A tyrosine on one of the target's helices marked the binding site, flanked by basic side chains on nearby strands and by largely polar loops. The target was a bacterial HicA family toxin from a type II toxin-antitoxin system, possibly a single domain of the protein.

Target sequence: MGKFENLLDKILRGLADNNIDFQELCRLLVRFGFDERIKGSHHIFSKEGVEEIINLQSASAGKAKGYQVKQVRSIILKYRLLSPKENE

Starting design, a 93-residue minibinder: GPKEQERLAQIEYAKADKKQQPVAKISMKILAKIDKLELEIKNLPLSKKEKAEKQKKIDEYYAELEIVDVEWKKYSRRMQKAIRIIERARALQ

In silico complex, binder last:
Amino acid sequence: MGKFENLLDKILRGLADNNIDFQELCRLLVRFGFDERIKGSHHIFSKEGVEEIINLQSASAGKAKGYQVKQVRSIILKYRLLSPKENE
Amino acid sequence: GPKEQERLAQIEYAKADKKQQPVAKISMKILAKIDKLELEIKNLPLSKKEKAEKQKKIDEYYAELEIVDVEWKKYSRRMQKAIRIIERARALQ
């Protein structure tokens, strides 16, 4: 399994929400086809077909904020956003 | 010893997490208001004045979010410290 598949699994299991790397989470969203725009320290993600906007900001030590990881997990599940490699 | 240090750090992590939960809920409500306003600016046929008024409110919400984030980070730092203690203790076992 690749690095993004491992990160996706970590997010989906929900056992390490306070230990998800912020930059890796942003790259995962771009891989799922989200467009990223930056406003100050906020990374704002949108995707055609997804009603929600994901507005991320880094926590300390380069980690994502746990409540935002929970939000991302919910969106992944709601729209069945799976890695292209996972579909193989 | 290391096992007792791990146990105490796990307790501290849980305490900080519990205190952080209501702060996180406040942050989520503010972000939802920002997102709604941004979608309105994007999707509704608004005048230039109407867009500027909504953008001003968005900026105010970002300022409010920044204030709440100070409190949120307080507990985040406690949780990250607890994680480092747990990891160090496990390495010594």

All structures were predictions, and effects on binding were computed from them rather than measured.

In the starting model, binder residues A24, S27 and M28 on helix 1 and W72 on helix 2 surrounded that tyrosine, target Y67. The binder's E38, D59 and D69 formed salt bridges with the target's R37, K39 and K65, respectively. Each step applied its changes to the template, meaning the best design up to that point, and was compared with it.

## Step 1: E38K/R77F

When E38K/R77F was made in the binder, predicted binding went down. Binder E38, on helix 1, had paired with target R37, whereas R77 on helix 2 had no consistent partner. The variant could not be placed reliably on the target. A lysine facing an arginine suggested charge repulsion, although the two changes were not separated.

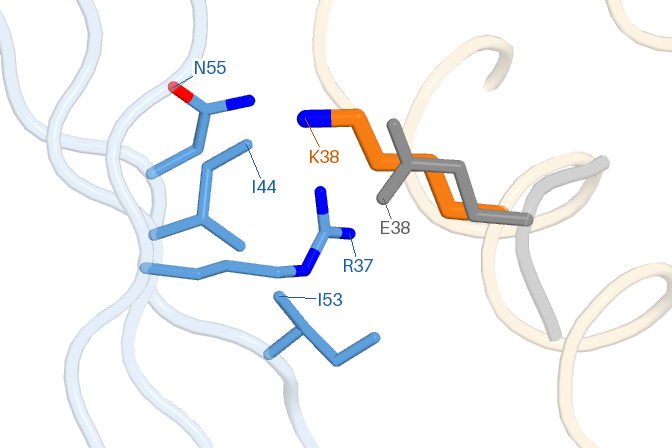
E38K overlaid on the template's pose near target R37, I44, I53 and N55, with the old side chain gray, the new one orange and target residues blue. Throughout, dashed lines are the polar contacts of just the one model drawn; the discussion ignores those that don't recur across predictions.

## Step 2: I34K

With I34K, modelled binding deteriorated relative to the template. Binder I34, on helix 1, had only grazed target N55, and the variant had no dependable binding geometry. So slight a contact did not explain the loss; the isoleucine may have supported the binder's own packing.

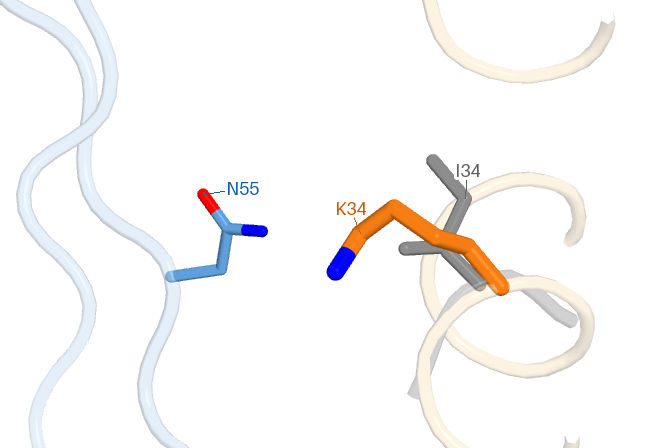
I34K overlaid on the template's pose, beside target N55.

## Step 3: Q21K/M28E

The Q21K/M28E variant's predicted grip on the target was looser than before. On binder helix 1, Q21 had made no lasting contact, while M28 had rested against target Y67. The new complex was too uncertain to interpret. Exchanging a flexible, nonpolar methionine for a carboxylate beside an aromatic ring was a plausible cost, but it was not tested alone.

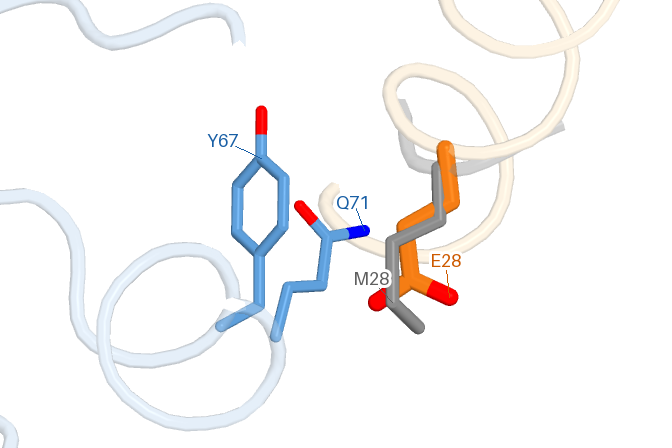
M28E with target Y67 and Q71.

## Step 4: Y62W/L65E

Y62W/L65E made the design bind worse in the prediction. On binder helix 2, Y62 had lain against target K39 and H42 and hydrogen-bonded to target N55, while L65 had brushed H42. No trustworthy arrangement emerged for the variant. Tryptophan is bulkier and lacks the tyrosine hydroxyl, and glutamate is costly to bury, so either change could have been responsible.

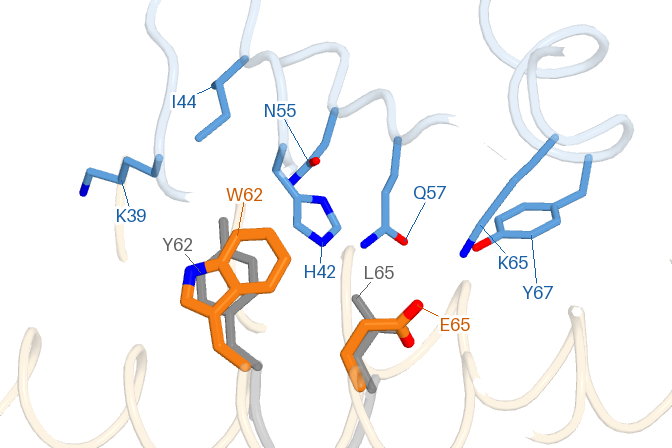
Y62W/L65E with target K39, H42, I44, N55, Q57, K65 and Y67.

## Step 5: D17T/S27I

Once D17T/S27I was in the sequence, expected affinity was lower. Both positions lay on binder helix 1, where D17 had no stable target contact and S27 sat against target Y67. The variant's placement was unresolved. A branched, nonpolar side chain may have suited position 27 poorly, though a cost from losing the aspartate could not be excluded.

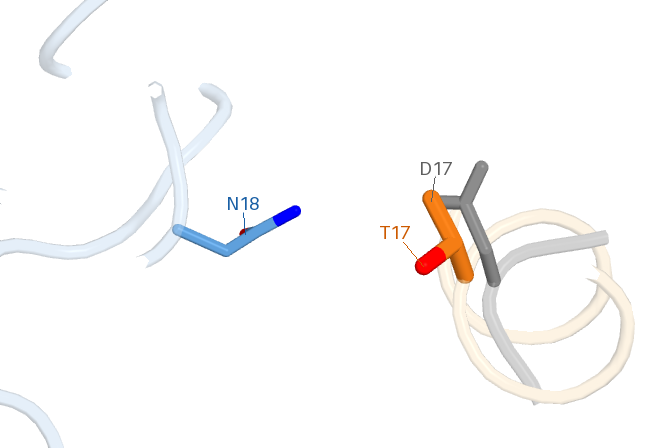
D17T overlaid on the template's pose, beside target N18.

## Step 6: L31A/L39F

When L31A/L39F was introduced, computed binding fell. These two leucines of binder helix 1 had covered target N55 and I53, respectively, and the model gave no reliable contacts for their replacements. Alanine could have left a gap at the first site, or the rigid phenylalanine ring could have crowded the second.

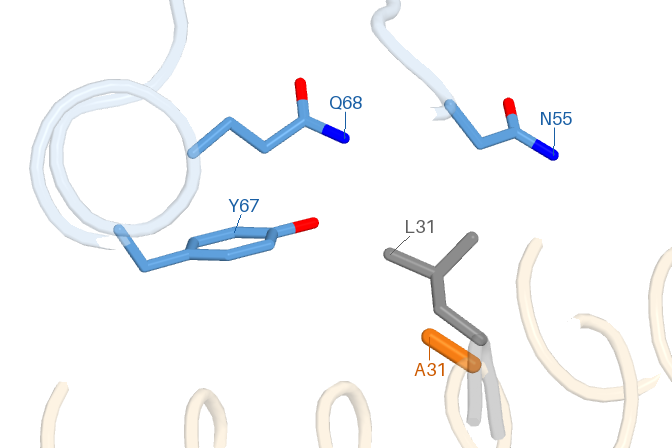
L31A overlaid on the template's pose, with target N55, Y67 and Q68.

## Step 7: D17H/L31W

With D17H/L31W, predicted binding declined against the template. On helix 1, binder D17 had lacked a regular partner and L31 had leaned on target N55. The variant was not docked with confidence. A large indole may not have fitted the space that leucine occupied, but the accompanying histidine left that inference open.

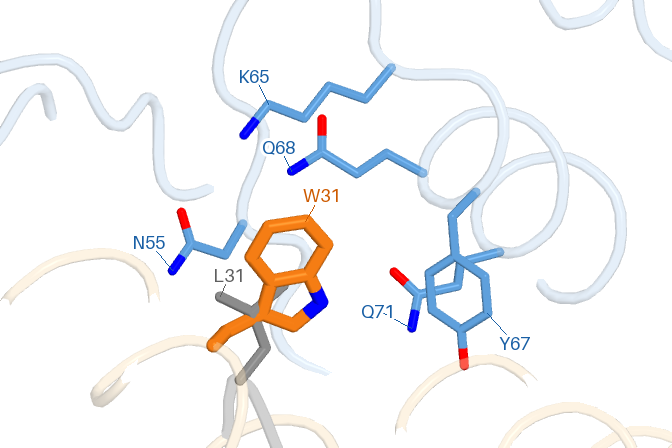
L31W with target N55, K65, Y67, Q68 and Q71.

## Step 8: L31I/Y62R

The L31I/Y62R variant's modelled hold on the target was looser than the template's. Binder L31 and Y62 had converged on target N55 from the two helices, with Y62 also touching target K39 and H42. Their replacements could not be located with any certainty. Isoleucine moves the branch point toward the backbone, and arginine would put a positive charge near target K39; either might have disturbed this patch.

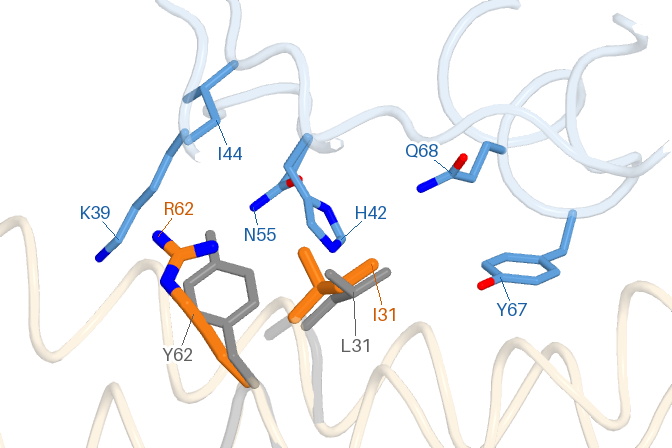
L31I/Y62R overlaid on the template's pose, with target K39, H42, I44, N55, Y67 and Q68.

## Step 9: W72I

W72I made the binder engage the target less well in the model. Binder W72, on helix 2, had spanned target A59, K65 and Y67, and without it no convincing complex was found. Because the change stood alone, it suggested that hydrophobicity was insufficient here: isoleucine lacks the reach and flat face that an aromatic ring offers to a lysine chain and a tyrosine.

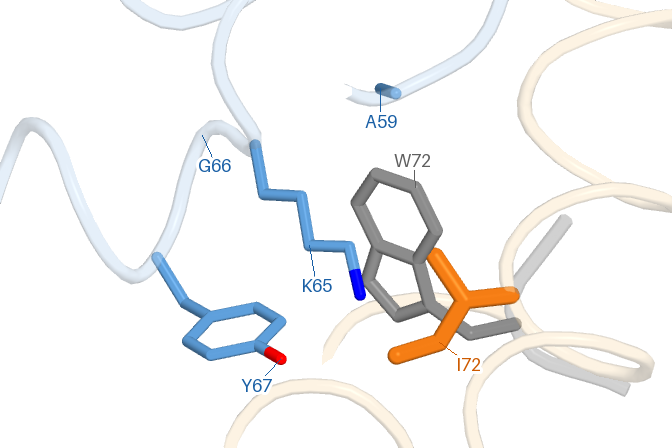
W72I overlaid on the template's pose, with target A59, K65, G66 and Y67.

## Step 10: M79I

The M79I variant was predicted to be a far stronger binder than the template. Binder M79, on helix 2, had scarcely reached the target loop residue N18, whereas I79 packed against it. Other binder residues also closed around N18: Y13 added packing to its existing hydrogen bond, D17 gained a hydrogen bond, and I83 came into contact. The shorter, less flexible isoleucine probably helped shape a pocket for the asparagine. This variant replaced the starting design as the template.

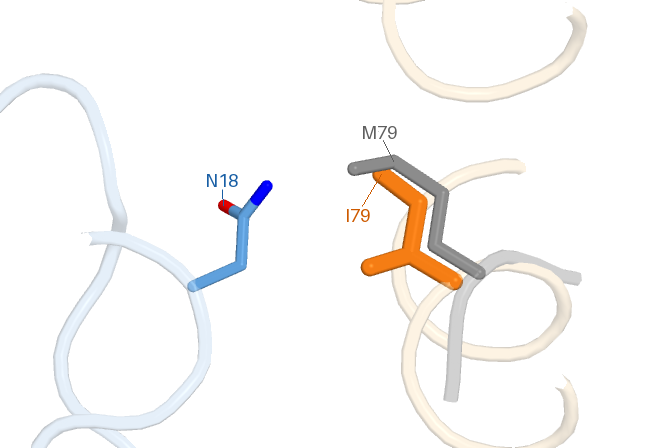
M79I with target N18.

## Step 11: E38R/L39F

Once E38R/L39F was present, predicted affinity was far lower. On binder helix 1, E38 had supplied the salt bridge to target R37 and L39 had contacted target I53. The variant's binding mode was undetermined. As in step 1, a positive charge at position 38 could have repelled R37, but L39F had also appeared in the weaker variant of step 6, so neither could be singled out.

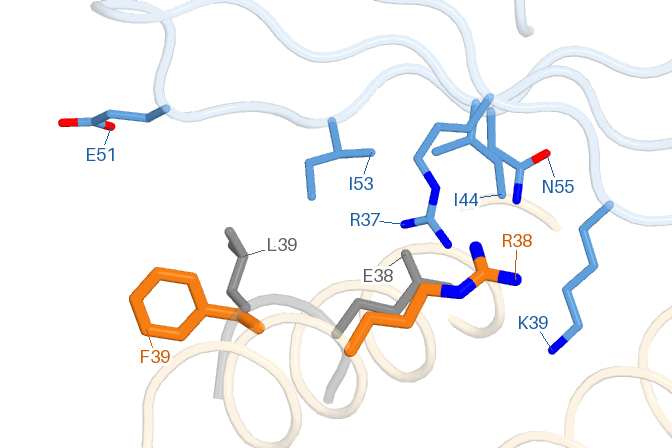
E38R/L39F with target R37, K39, I44, E51, I53 and N55.

## Step 12: S27E/E38D

The S27E/E38D variant was a stronger predicted binder than the template. On helix 1, binder E27 retained the packing against target Y67 and added a hydrogen bond to it, along with a salt bridge to target K65. Binder D38, though shorter than glutamate, still paired with target R37.

On helix 2, binder K73 and S76 gained hydrogen bonds to the backbone of target S58 and S60, respectively, and Q80 met target A61, while W72 lost contact with target A59. Glutamate's ability to reach two polar partners offered a likely explanation, although this step did not separate the changes. Both were carried forward.

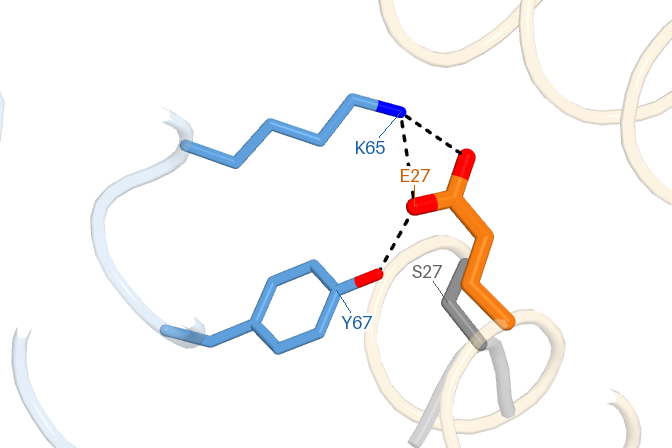
S27E with target K65 and Y67.

## Step 13: Y13R/D17G

When Y13R/D17G was made, computed binding dropped sharply. Binder Y13 and D17, a turn apart on helix 1, had both hydrogen-bonded to target N18, and the tyrosine had also packed against it. The variant had no well-defined position on the target. The pair of changes probably dismantled one side of the asparagine pocket, and glycine may also have destabilized the helix.

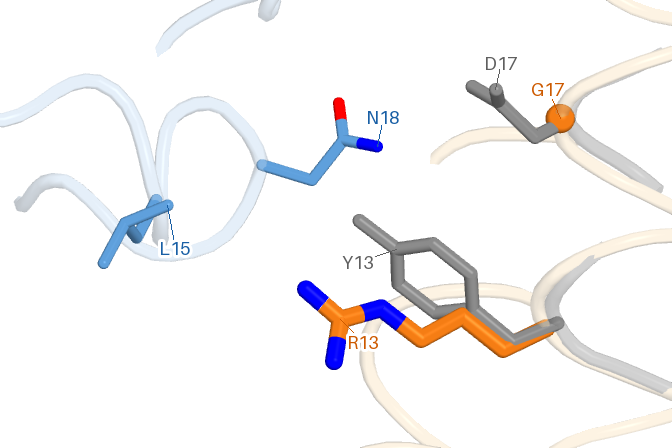
Y13R/D17G overlaid on the template's pose, with target L15 and N18.

## Step 14: D35N/W72F

With D35N/W72F, modelled binding improved over the template. Binder D35, on helix 1, had by then only skimmed target I53; N35 packed against it and hydrogen-bonded to its backbone. An amide can donate a hydrogen bond where a carboxylate cannot, which may have helped. On helix 2, the smaller ring of binder F72 preserved the contacts with target K65 and Y67.

Binder L31, L65 and S76 gained packing against target Y67, H42 and A59, respectively, although S76 gave up its hydrogen bonds to target S60. The benefit could not be assigned to either change alone, and both entered the template.

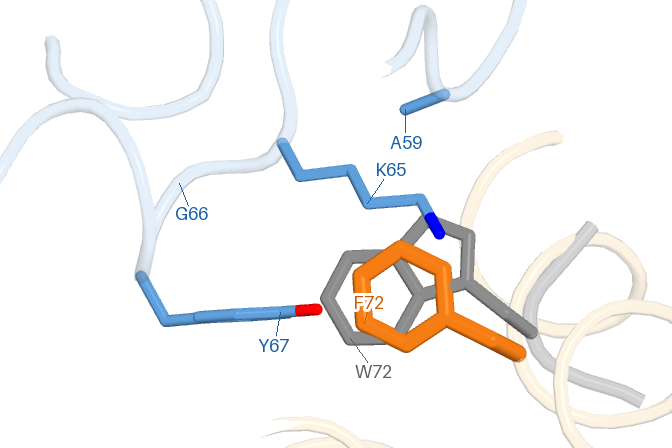
W72F with target A59, K65, G66 and Y67.

## Step 15: E27V

The E27V variant's predicted grip was far looser than before. Binder V27 still lay against target Y67, but the hydrogen bond to that tyrosine and the salt bridge to target K65 were gone. This single change indicated that nonpolar contact could not replace the carboxylate's interactions on helix 1, consistent with the result for isoleucine in step 5. E27 was retained.

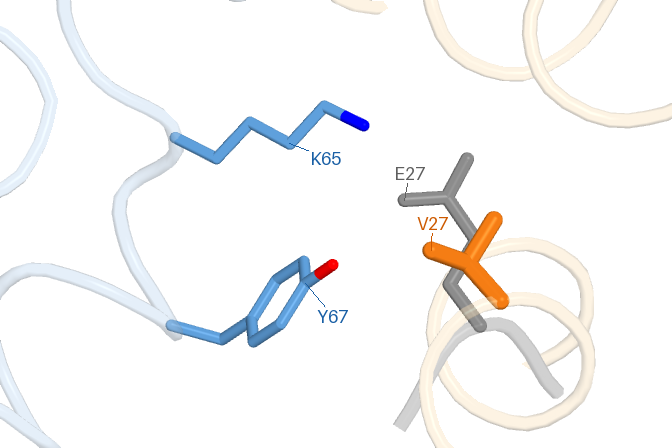
E27V with target K65 and Y67.

## Step 16: R77E

R77E left the design binding about as well as before in the prediction. Arginine and glutamate at this helix 2 position each made only glancing contact with target S60, so charge probably mattered little there. Binder N35 lost its hydrogen bond to the backbone of target I53, and binder L65 its packing against target H42, without an evident penalty. The change was not kept.

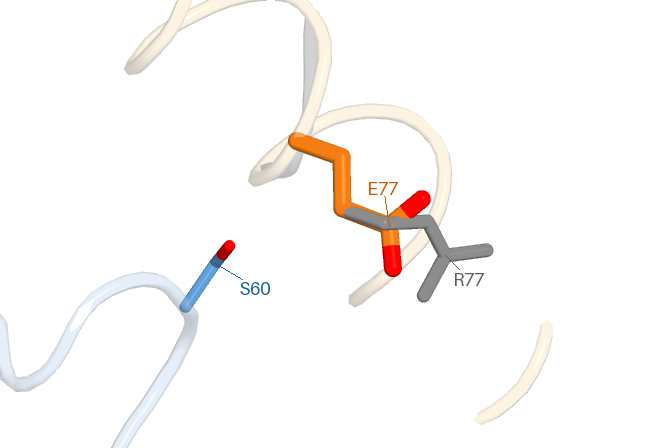
R77E with target S60.

## Step 17: L65M/F72Y

Once L65M/F72Y was in the sequence, expected affinity was essentially unchanged. On helix 2, binder M65 traded leucine's packing against target H42 for faint contacts with target H42, Q57, K65 and Y67. Binder Y72 stayed against target K65 and Y67 and added a hydrogen bond to the backbone of target G66, while binder D38 gained contact with target I53. Gains and losses may have cancelled, or each may have been small. The template stayed as it was.

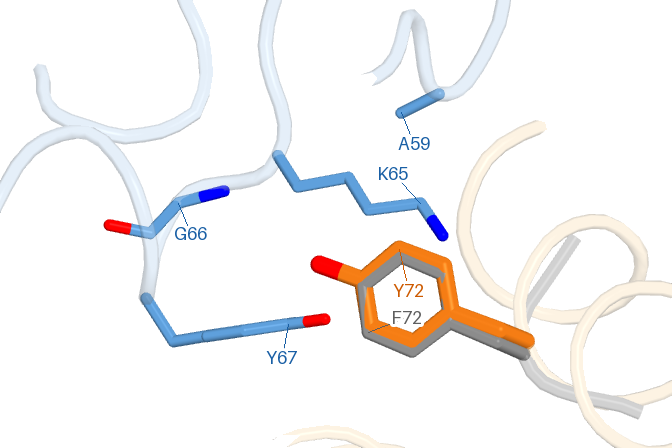
F72Y with target A59, K65, G66 and Y67.

## The resulting design and the target's preferences

The best design overall was that of step 14, which carried S27E/D35N/E38D/W72F/M79I. It was predicted to bind far better than the starting design, and its interface was modelled with confidence.

Final sequence: GPKEQERLAQIEYAKADKKQQPVAKIEMKILAKINKLDLEIKNLPLSKKEKAEKQKKIDEYYAELEIVDVEFKKYSRRIQKAIRIIERARALQ

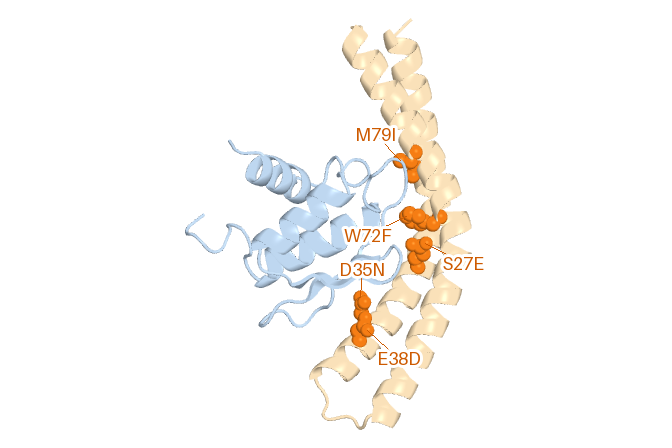
The whole final complex, with the target pale blue, the binder pale orange and side chains that differ from the start shown as orange spheres.

Around target Y67 and K65, the predictions favored nonpolar packing from binder A24, M28 and L31, an aromatic ring at position 72, and acidic side chains at 27 and 69, with glutamate at 27 engaging both target residues. Around target N18, they favored isoleucine over methionine at binder position 79, supported by I83 and by hydrogen bonds from Y13, D17 and Q80. Along the target's strands and the adjoining loop, the preferred design set acids at binder positions 38 and 59 against target R37 and K39, a tyrosine at 62 against target H42 and N55, and asparagine at 35 and leucine at 39 against target I53.

Single changes argued against valine at binder position 27, lysine at 34 and isoleucine at 72. Paired changes argued, less decisively, against positive charge at 38 or 62, glutamate at 28 or 65, tryptophan at 62, reshaping the leucines at 31 and 39, and removing Y13 and D17. Position 77, at the rim of the interface, tolerated either charge in the models.